# Mutating a minibinder against a bacterial chemotaxis transducer

The starting design was a 94-residue helical minibinder modelled against a bacterial methyl-accepting chemotaxis sensory transducer, possibly a single domain of it. All structures and outcomes here are computed predictions, untested by experiment.

Target: MGLFDSFKKNSSAAPAATTANNPDTQELDFMSAIEAHVRWKVRLENYIDGNNAEKLDPDIVCQDNQCILGKWIYGAGQKYKDNPLFEEIRVVHTDFHKGAAQIIRMSDAGEKTAAMDMVQRGDHYKNSQRIKSKLARLHIELKGGEE

Starting binder: DDEELLKKLKKLDKQNKELEKDFLKFAEEGDEEKVKEIEKQFVAVHKKFKKAIKKISDETIKEELEEALEDNLDLFIKLIEKYLLKKLLKKLSQ

A model of the two together, with the target as the first chain:
């Protein structure tokens, strides 16, 4: 009986309670959280380039509790508040929203080259990468326990 | 014993490489259901890696394996990002 056989059995032994009891407010969908960050990058790039008429209010964007990840952090995610990785995610996510707001302010002030640089390779980009890495680690910690 | 754990890690590495190959294939085909299933299997394999590495008694080997596992996770995140960006751009395409 190899690892491959054990892996198959663990996959097929559906922990029905986890799936059935996973409303959006109780569990974070990892793929959706990653997708939200991909969407933010495209959104900021389009805003800087002037490719859409979307008006972004940096005072609203600065708020870290309105997006899918933020609603989870300050809602259902609170059951993990004693997990150091959860707190790291919260802190970097706050900085991500502050960075997005700053990028919008820079773009509105005409500093479009500097704003684009922050999105593509600067501190905002680095914070986005840190969030995705920490989310993946937390996701594995919470979900990979098919024993 | 570390020798037995290293054999287990070798089998897991083989499984992980097959998952990466399958991810790339189904991501290019746009098979969302298969991509989601591969992500779940990657998570399960990754956790087994962590458990086996944690039991390694040689601290230098353990630290090297932990770093390699972290690099592998970062690579998989980049694969996911590329897939999701491609999907987003296709949805926005003209």
């Amino acid at each position: 009986m190899g690892l491959f056989d054990s892996f198959k059995k663990n996959s097929s032994a559906a922990p029905a309670a986890t799936t059935a009891n996973n409303p959006d407010t109780q569990e974070l969908d990892f793929m959706s959280a990653i997708e939200a960050h991909v969407r933010w990058k495209v959104r900021l790039e389009n805003y800087i380039d002037g490719n859409n008429a979307e008006k972004l209010d940096p005072d609203i964007v600065c708020q870290d509790n309105q997006c899918i990840l933020g609603k989870w952090i300050y809602g259902a995610g609170q059951k993990y508040k004693d997990n150091p990785l959860f707190e790291e995610i919260r802190v970097v996510h706050t900085d991500f929203h502050k960075g997005a707001a700053q990028i919008i302010r820079m773009s509105d002030a005409g500093e479009k080259t500097a704003a684009m640089d922050m999105v593509q390779r600067g501190d905002h980009y680095k914070n986005s990468q840190r969030i995705k890495s920490k989310l993946a680690r937390l996701h594995i910690e919470l979900k990979g326990g098919e024993e | 014993d570390d020798e037995e754990l290293l054999k287990k890690l070798k089998k897991l590495d083989k499984q992980n490489k097959e998952l990466e190959k399958d991810f790339l294939k189904f991501a290019e085909e746009g098979d969302e259901e298969k991509v989601k299933e591969i992500e779940k299997q990657f998570v399960a394999v990754h956790k087994k890696f962590k458990k086996a590495i944690k039991k390694i008694s040689d601290e230098t080997i353990k630290e090297e394996l932990e770093e390699a596992l972290e690099d592998n996770l970062d690579l998989f995140i980049k694969l996911i990002e590329k897939y999701l960006l491609k999907k987003l751009l296709k949805k926005l395409s003209q």

Binder helices 2 and 3 lay across two helical stretches of the target, roughly Phe30 to Val42 and Lys132 to Ile140. Hydrophobic side chains supplied much of the contact, alongside salt bridges to target Lys132 and Arg137. Each round mutated the reference, meaning the best design so far. Residues below are the binder's unless assigned to the target.

## Round 1: H46L/K47L/E81Q

His46 packed against target Ile140, Lys47 touched target Gly144, and Glu81 formed a salt bridge with target Lys132. The H46L/K47L/E81Q form was predicted to grip less tightly and was dropped. It had no reliable placement on the target. Neutral glutamine cannot keep the salt bridge, a plausible cost, though either leucine could have contributed.

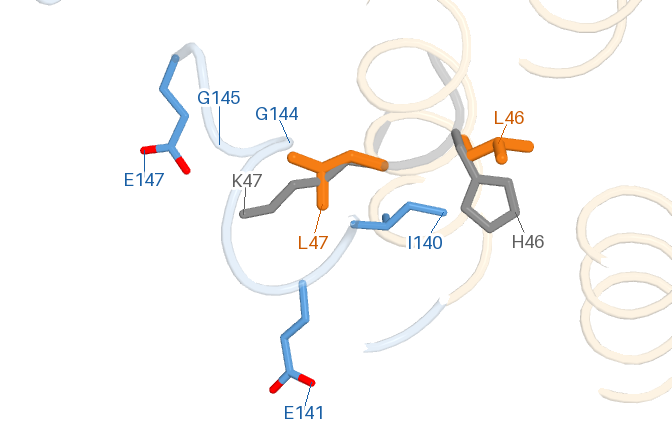
H46L and K47L overlaid on the earlier pose near target Ile140 and Gly144, with old side chains gray, new ones orange and target residues blue. Each close-up shows one of several predicted models, with close polar atoms joined by dashes; some don't hold up in repeat predictions, and the text doesn't count them.

## Round 2: K47E/I80M

Lys47 lay against target Gly144, and Ile80 against target Phe30 and Met31. Predicted affinity following K47E/I80M turned out far lower, with no dependable pose. Glutamate may have been repelled by nearby target Glu141 and Glu147, or flexible methionine may have packed less well than isoleucine.

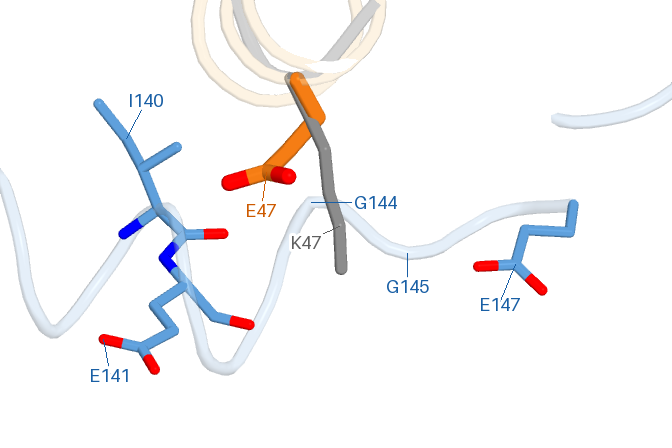
K47E overlaid on the earlier pose near target Glu141, Gly144 and Glu147.

## Round 3: K40D/F42W/K91E

Lys40 and Phe42 had no steady target contact, while Lys91 sat near the like-charged target Arg39. With K40D/F42W/K91E, modelled binding got better, and this became the reference.

Glu91 now formed a salt bridge with target Arg39, Asp40 formed another with target Lys143, and the larger Trp42 reached target Ile140. The pose shifted, costing Asp74 its hydrogen bond to target Ser133. Turning repulsion into attraction probably helped, but all three mutations added contacts and none could be credited alone.

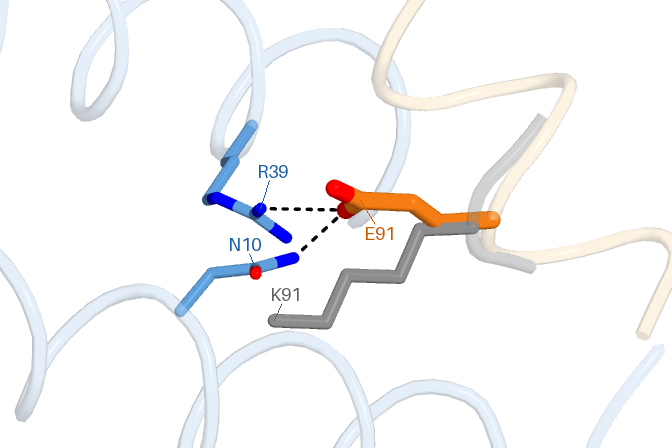
K91E beside target Arg39, with the old binder overlaid on the new pose.

## Round 4: L73M/I77Y

Leu73 packed on target Ala136 and Arg137, and Ile77 on target Lys132, Ser133 and Ala136. Set against the reference, the L73M/I77Y variant was predicted to bind far worse. No convincing complex emerged. Ile77 lay over small target side chains, where the helices approach closely and a tyrosine ring may not fit.

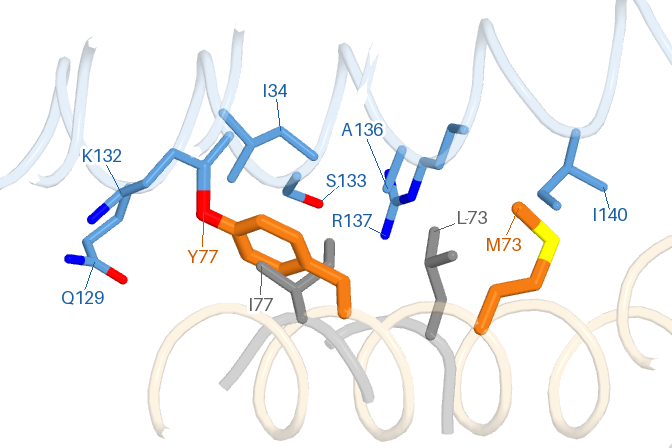
L73M and I77Y near target Lys132, Ser133, Ala136 and Arg137.

## Round 5: E81D/Y83M/L88M

Glu81 touched target Val38 and paired with target Lys132. Tyr83 rested on target Met31, and Leu88 on target Arg39 and Val42. E81D/Y83M/L88M gave a far worse predicted binder, with no trustworthy pose. Aspartate kept the charge, so altered packing from the methionines was a possible cause.

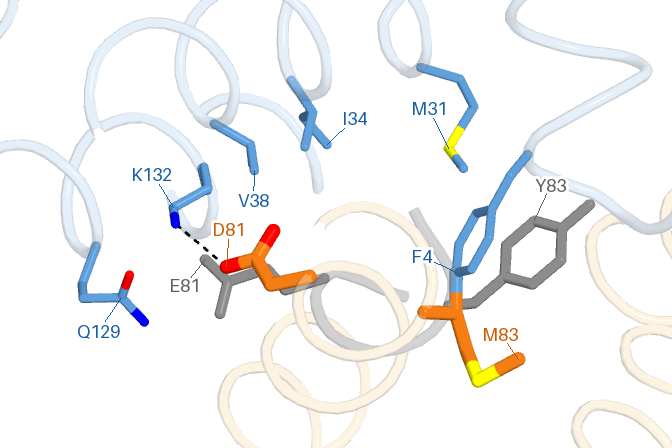
E81D and Y83M near target Met31, Val38 and Lys132.

## Round 6: E39I/I77N/L92H

Glu39 hydrogen-bonded to target His139, Ile77 covered target Lys132, Ser133 and Ala136, and Leu92 grazed target Val42. Computed affinity following E39I/I77N/L92H decreased sharply, and the binder's position was unresolved. Isoleucine cannot make that side-chain hydrogen bond, while asparagine put a polar group into a packed site. Either could have been costly.

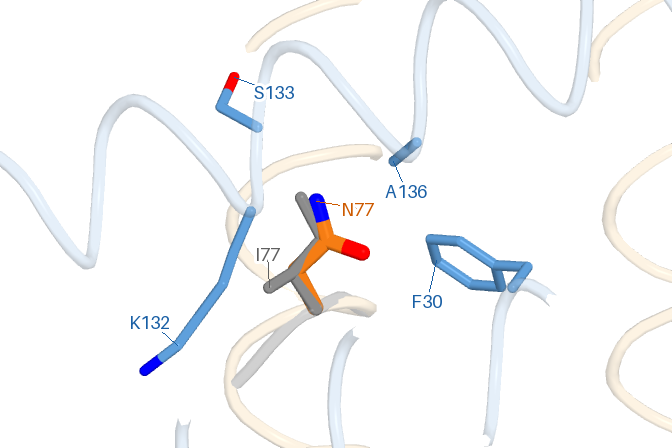
I77N overlaid on the earlier pose near target Lys132, Ser133 and Ala136.

## Round 7: K47H/E70A

Lys47 touched target Ile140 and Gly144 and hydrogen-bonded to the backbone of target Ile140 and Lys143. Glu70 by now only brushed target Arg137. The K47H/E70A form was predicted to grip more tightly and became the reference.

His47 lay on target Gly144 and Gly145, while Ala70 made no steady contact. As the pose shifted, Asp40 lost its salt bridge to target Lys143, but Lys36 escaped repulsion from the same residue. A flat ring may suit the exposed backbone of glycines, though the contacts did not clearly explain the gain.

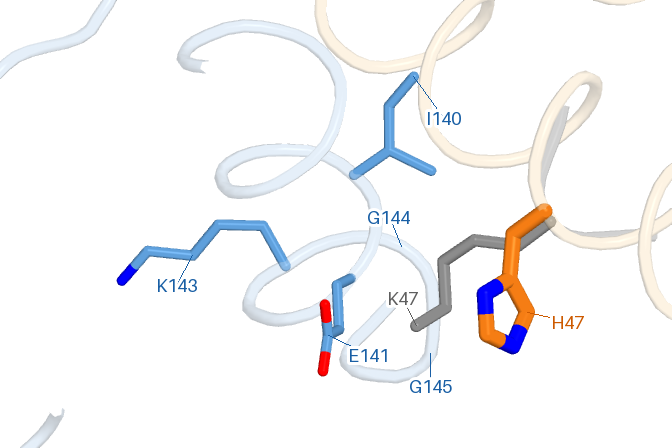
K47H near target Ile140, Lys143, Gly144 and Gly145.

## Round 8: E39Y/L75I/E81D

Glu39 hydrogen-bonded to target His139, Leu75 had no steady partner, and Glu81 paired with target Lys132. Predicted affinity following E39Y/L75I/E81D was about unchanged, so the reference stood.

Tyr39 kept the hydrogen bond and added packing on target Met31 and His139. Asp81 kept the salt bridge, and Ile75 stayed clear of the target. In the shifted pose, helix 2 gained contacts while Leu73, Ile77 and Ile80 lost some, perhaps cancelling the benefit.

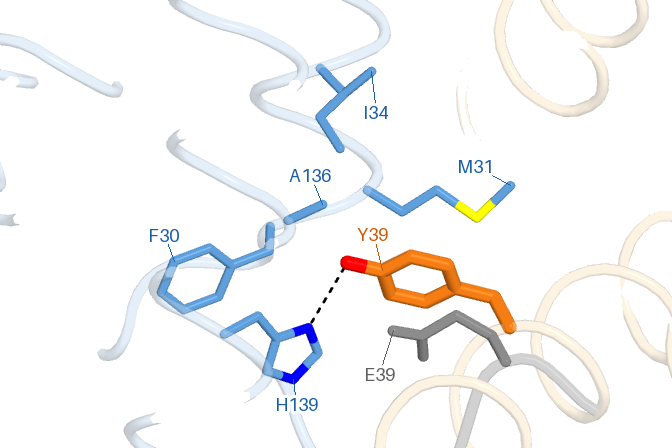
E39Y near target Phe30, Met31 and His139.

## Round 9: D74T/L88N/E91I

Asp74 barely reached target Ser133, Leu88 packed on target Arg39 and Val42, and Glu91 paired with that arginine. When it came to D74T/L88N/E91I, modelled binding got much worse.

Thr74 made no steady contact, Asn88 hydrogen-bonded to target Arg39, and Ile91 only skimmed it. Losing the charge at 91 was a likely cost, apparently not offset by a new salt bridge between Lys87 and target Glu35.

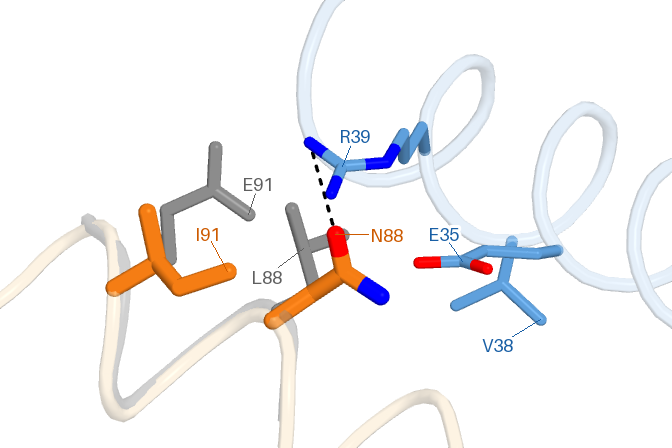
L88N and E91I near target Glu35, Val38 and Arg39, with the old binder overlaid on the new pose.

## Round 10: V43F/E81D/E91D

Val43 sat against target Ile140 and Lys143, while Glu81 and Glu91 paired with target Lys132 and Arg39, respectively. The V43F/E81D/E91D variant was judged far worse than the reference in predicted binding, and no credible pose was found. Since Asp81 had been tolerated in round 8, crowding by Phe43 or the shorter reach of Asp91 seemed likelier causes.

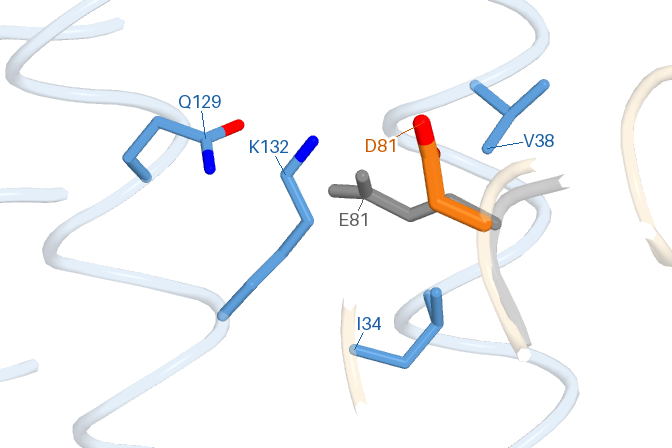
E81D overlaid on the earlier pose near target Val38, Gln129 and Lys132.

## Round 11: L85H/L92E

Leu85 packed on target Val38, and Leu92 lightly touched target Val42. L85H/L92E produced a much worse binder in the model. The pose shifted, with His85 still on target Val38 and Glu92 grazing target Val42 and Asn46. The contacts changed little, but polar groups are probably poor partners for these valines.

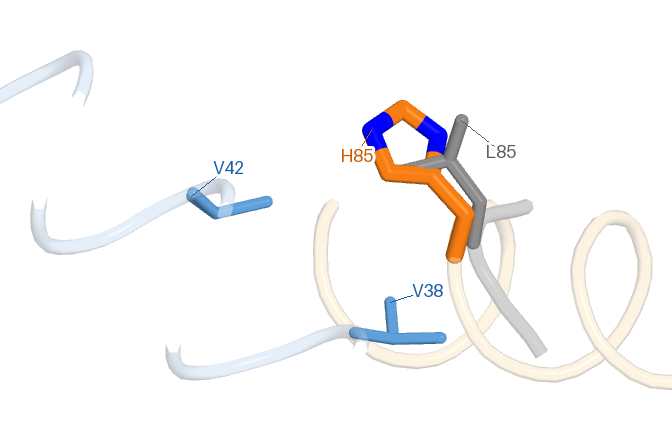
L85H near target Val38 and Val42.

## Round 12: E39L/V43I

Glu39 hydrogen-bonded to target His139, and Val43 packed on target Ile140 and Lys143. Relative to the reference, computed affinity following E39L/V43I fell steeply, leaving no reliable pose. Leucine removed the hydrogen-bonding group, as isoleucine had in round 6, and even one extra carbon at 43 may have crowded the interface.

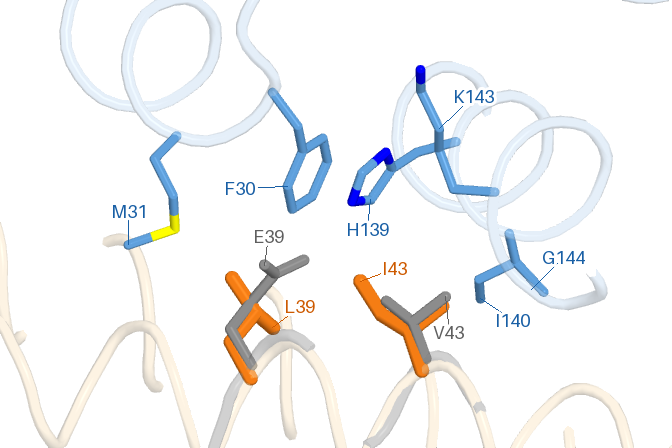
E39L and V43I overlaid on the earlier pose near target Met31, His139, Ile140 and Lys143.

## Round 13: E39Y/L73Q/L88A

Glu39 bonded to target His139, Leu73 lay on target Ala136 and Arg137, and Leu88 on target Arg39 and Val42. The E39Y/L73Q/L88A form was expected to grip more tightly and became the reference.

Tyr39 again combined the hydrogen bond with packing on target Met31 and His139. In a shifted pose, Gln73 and the Ala70 backbone both hydrogen-bonded to target Arg137, and Ala88 still touched target Arg39. Tyr39 had brought no net gain with its round 8 partners, suggesting that the polar contacts to target Arg137 or the smaller residue at 88 mattered.

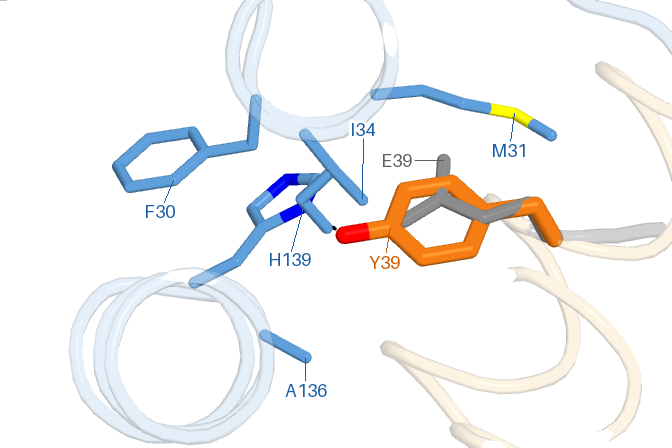
E39Y near target Met31 and His139, with the old binder overlaid on the new pose.

## Round 14: H46R/N72D/K82E

His46 packed on target Ile140, while Asn72 and Lys82 had no steady target contacts. With H46R/N72D/K82E, predicted binding got far worse.

Arg46 still touched target Ile140, and neither new acid engaged the target. However, the pose moved, and target Arg137 lost its hydrogen bonds to Ala70 and Gln73 and its salt bridge to Asp74. That loss plausibly explained the drop, though which mutation caused it was unclear.

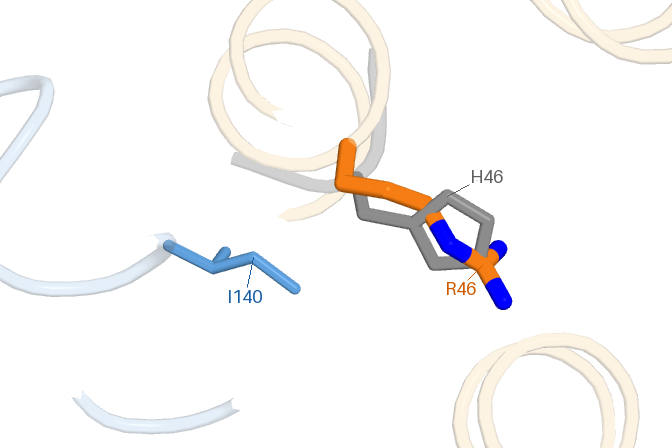
H46R beside target Ile140.

## Round 15: V43L/Y83F

Val43 nestled against target His139, Ile140 and Lys143, while Tyr83 no longer had a steady contact. Compared with the reference, V43L/Y83F was predicted to bind far worse and could not be placed with confidence. As Phe83 only removed a hydroxyl from a residue out of contact, excess bulk at 43 was the likelier cause, consistent with rounds 10 and 12.

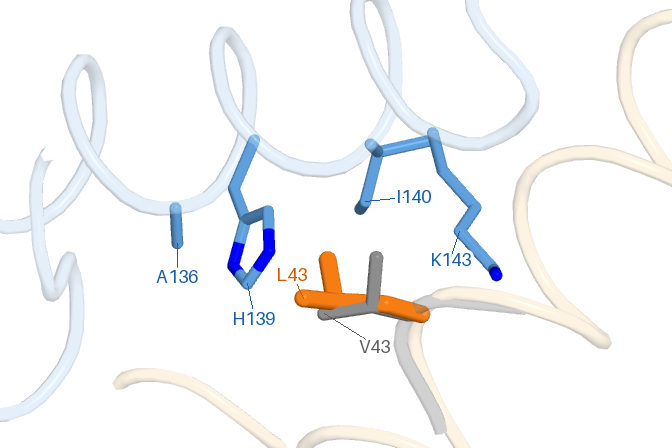
V43L overlaid on the earlier pose near target His139, Ile140 and Lys143.

## Round 16: E81D/L89R

Glu81 paired with target Lys132 and hydrogen-bonded to target Gln129, and Leu89 packed on target Val42. E81D/L89R gave a better predicted binder and became the reference.

Asp81 kept the salt bridge but not the bond to target Gln129. Arg89 still packed on target Val42 and added a salt bridge to target Glu45, despite lying near target Lys41. The pose shifted, easing repulsion between Lys87 and target Arg39 but bringing Glu91 near target Glu35. Arginine's long nonpolar stem and charged tip probably suited this site, though its effect was not isolated.

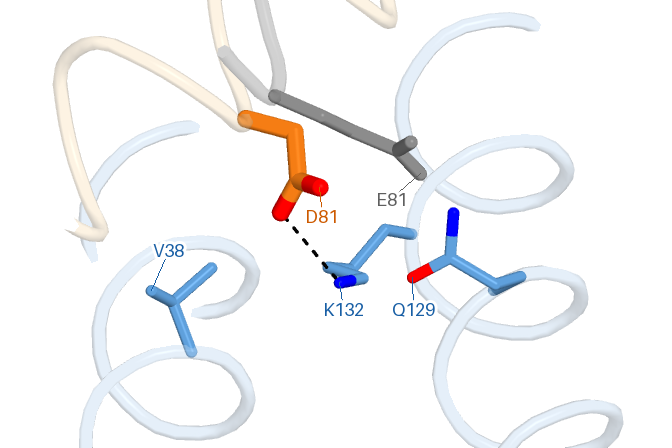
E81D near target Val38, Gln129 and Lys132.

## The resulting design

The best design carried E39Y/K40D/F42W/K47H/E70A/L73Q/E81D/L88A/L89R/K91E, accumulated in rounds 3, 7, 13 and 16. It was predicted to bind far better than the start, with a confidently modelled interface.

Final binder: DDEELLKKLKKLDKQNKELEKDFLKFAEEGDEEKVKEIYDQWVAVHHKFKKAIKKISDETIKEELEEALADNQDLFIKLIDKYLLKKARKELSQ

Its unmutated helix 1 also contacted the target's N-terminal loop, including Leu3, Phe4 and Phe7, although no round probed those contacts directly.

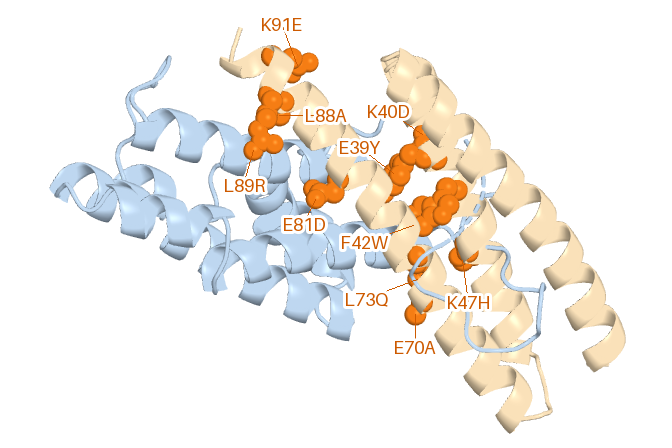
The final complex, with the target pale blue, the binder pale orange and side chains that differ from the start as orange spheres.

## What the target wants

Because mutations always came in groups, these preferences are inferences. On helix 2, the predictions favor close packing around target His139 and Ile140: tryptophan at 42, a small valine at 43, and histidines at 46 and 47. Position 39 appears to need a hydrogen-bonding partner for target His139, with tyrosine also covering target Met31.

On helix 3, they favor hydrophobic Ile77 over target Ser133 and Ala136, and Leu84 and Leu85 around target Val38, while alanine suffices at 88. The surrounding charges suit complementary partners: Gln73 and Asp74 for target Arg137, either acid at 81 for target Lys132, glutamate at 91 for target Arg39, and arginine at 89 for target Glu45.

The predictions argue against larger residues at 43, aliphatic ones at 39, bulky or polar replacements at 77, polar groups facing target Val38, removing the negative charge at 81 or 91, and changes that pull helix 3 away from target Arg137.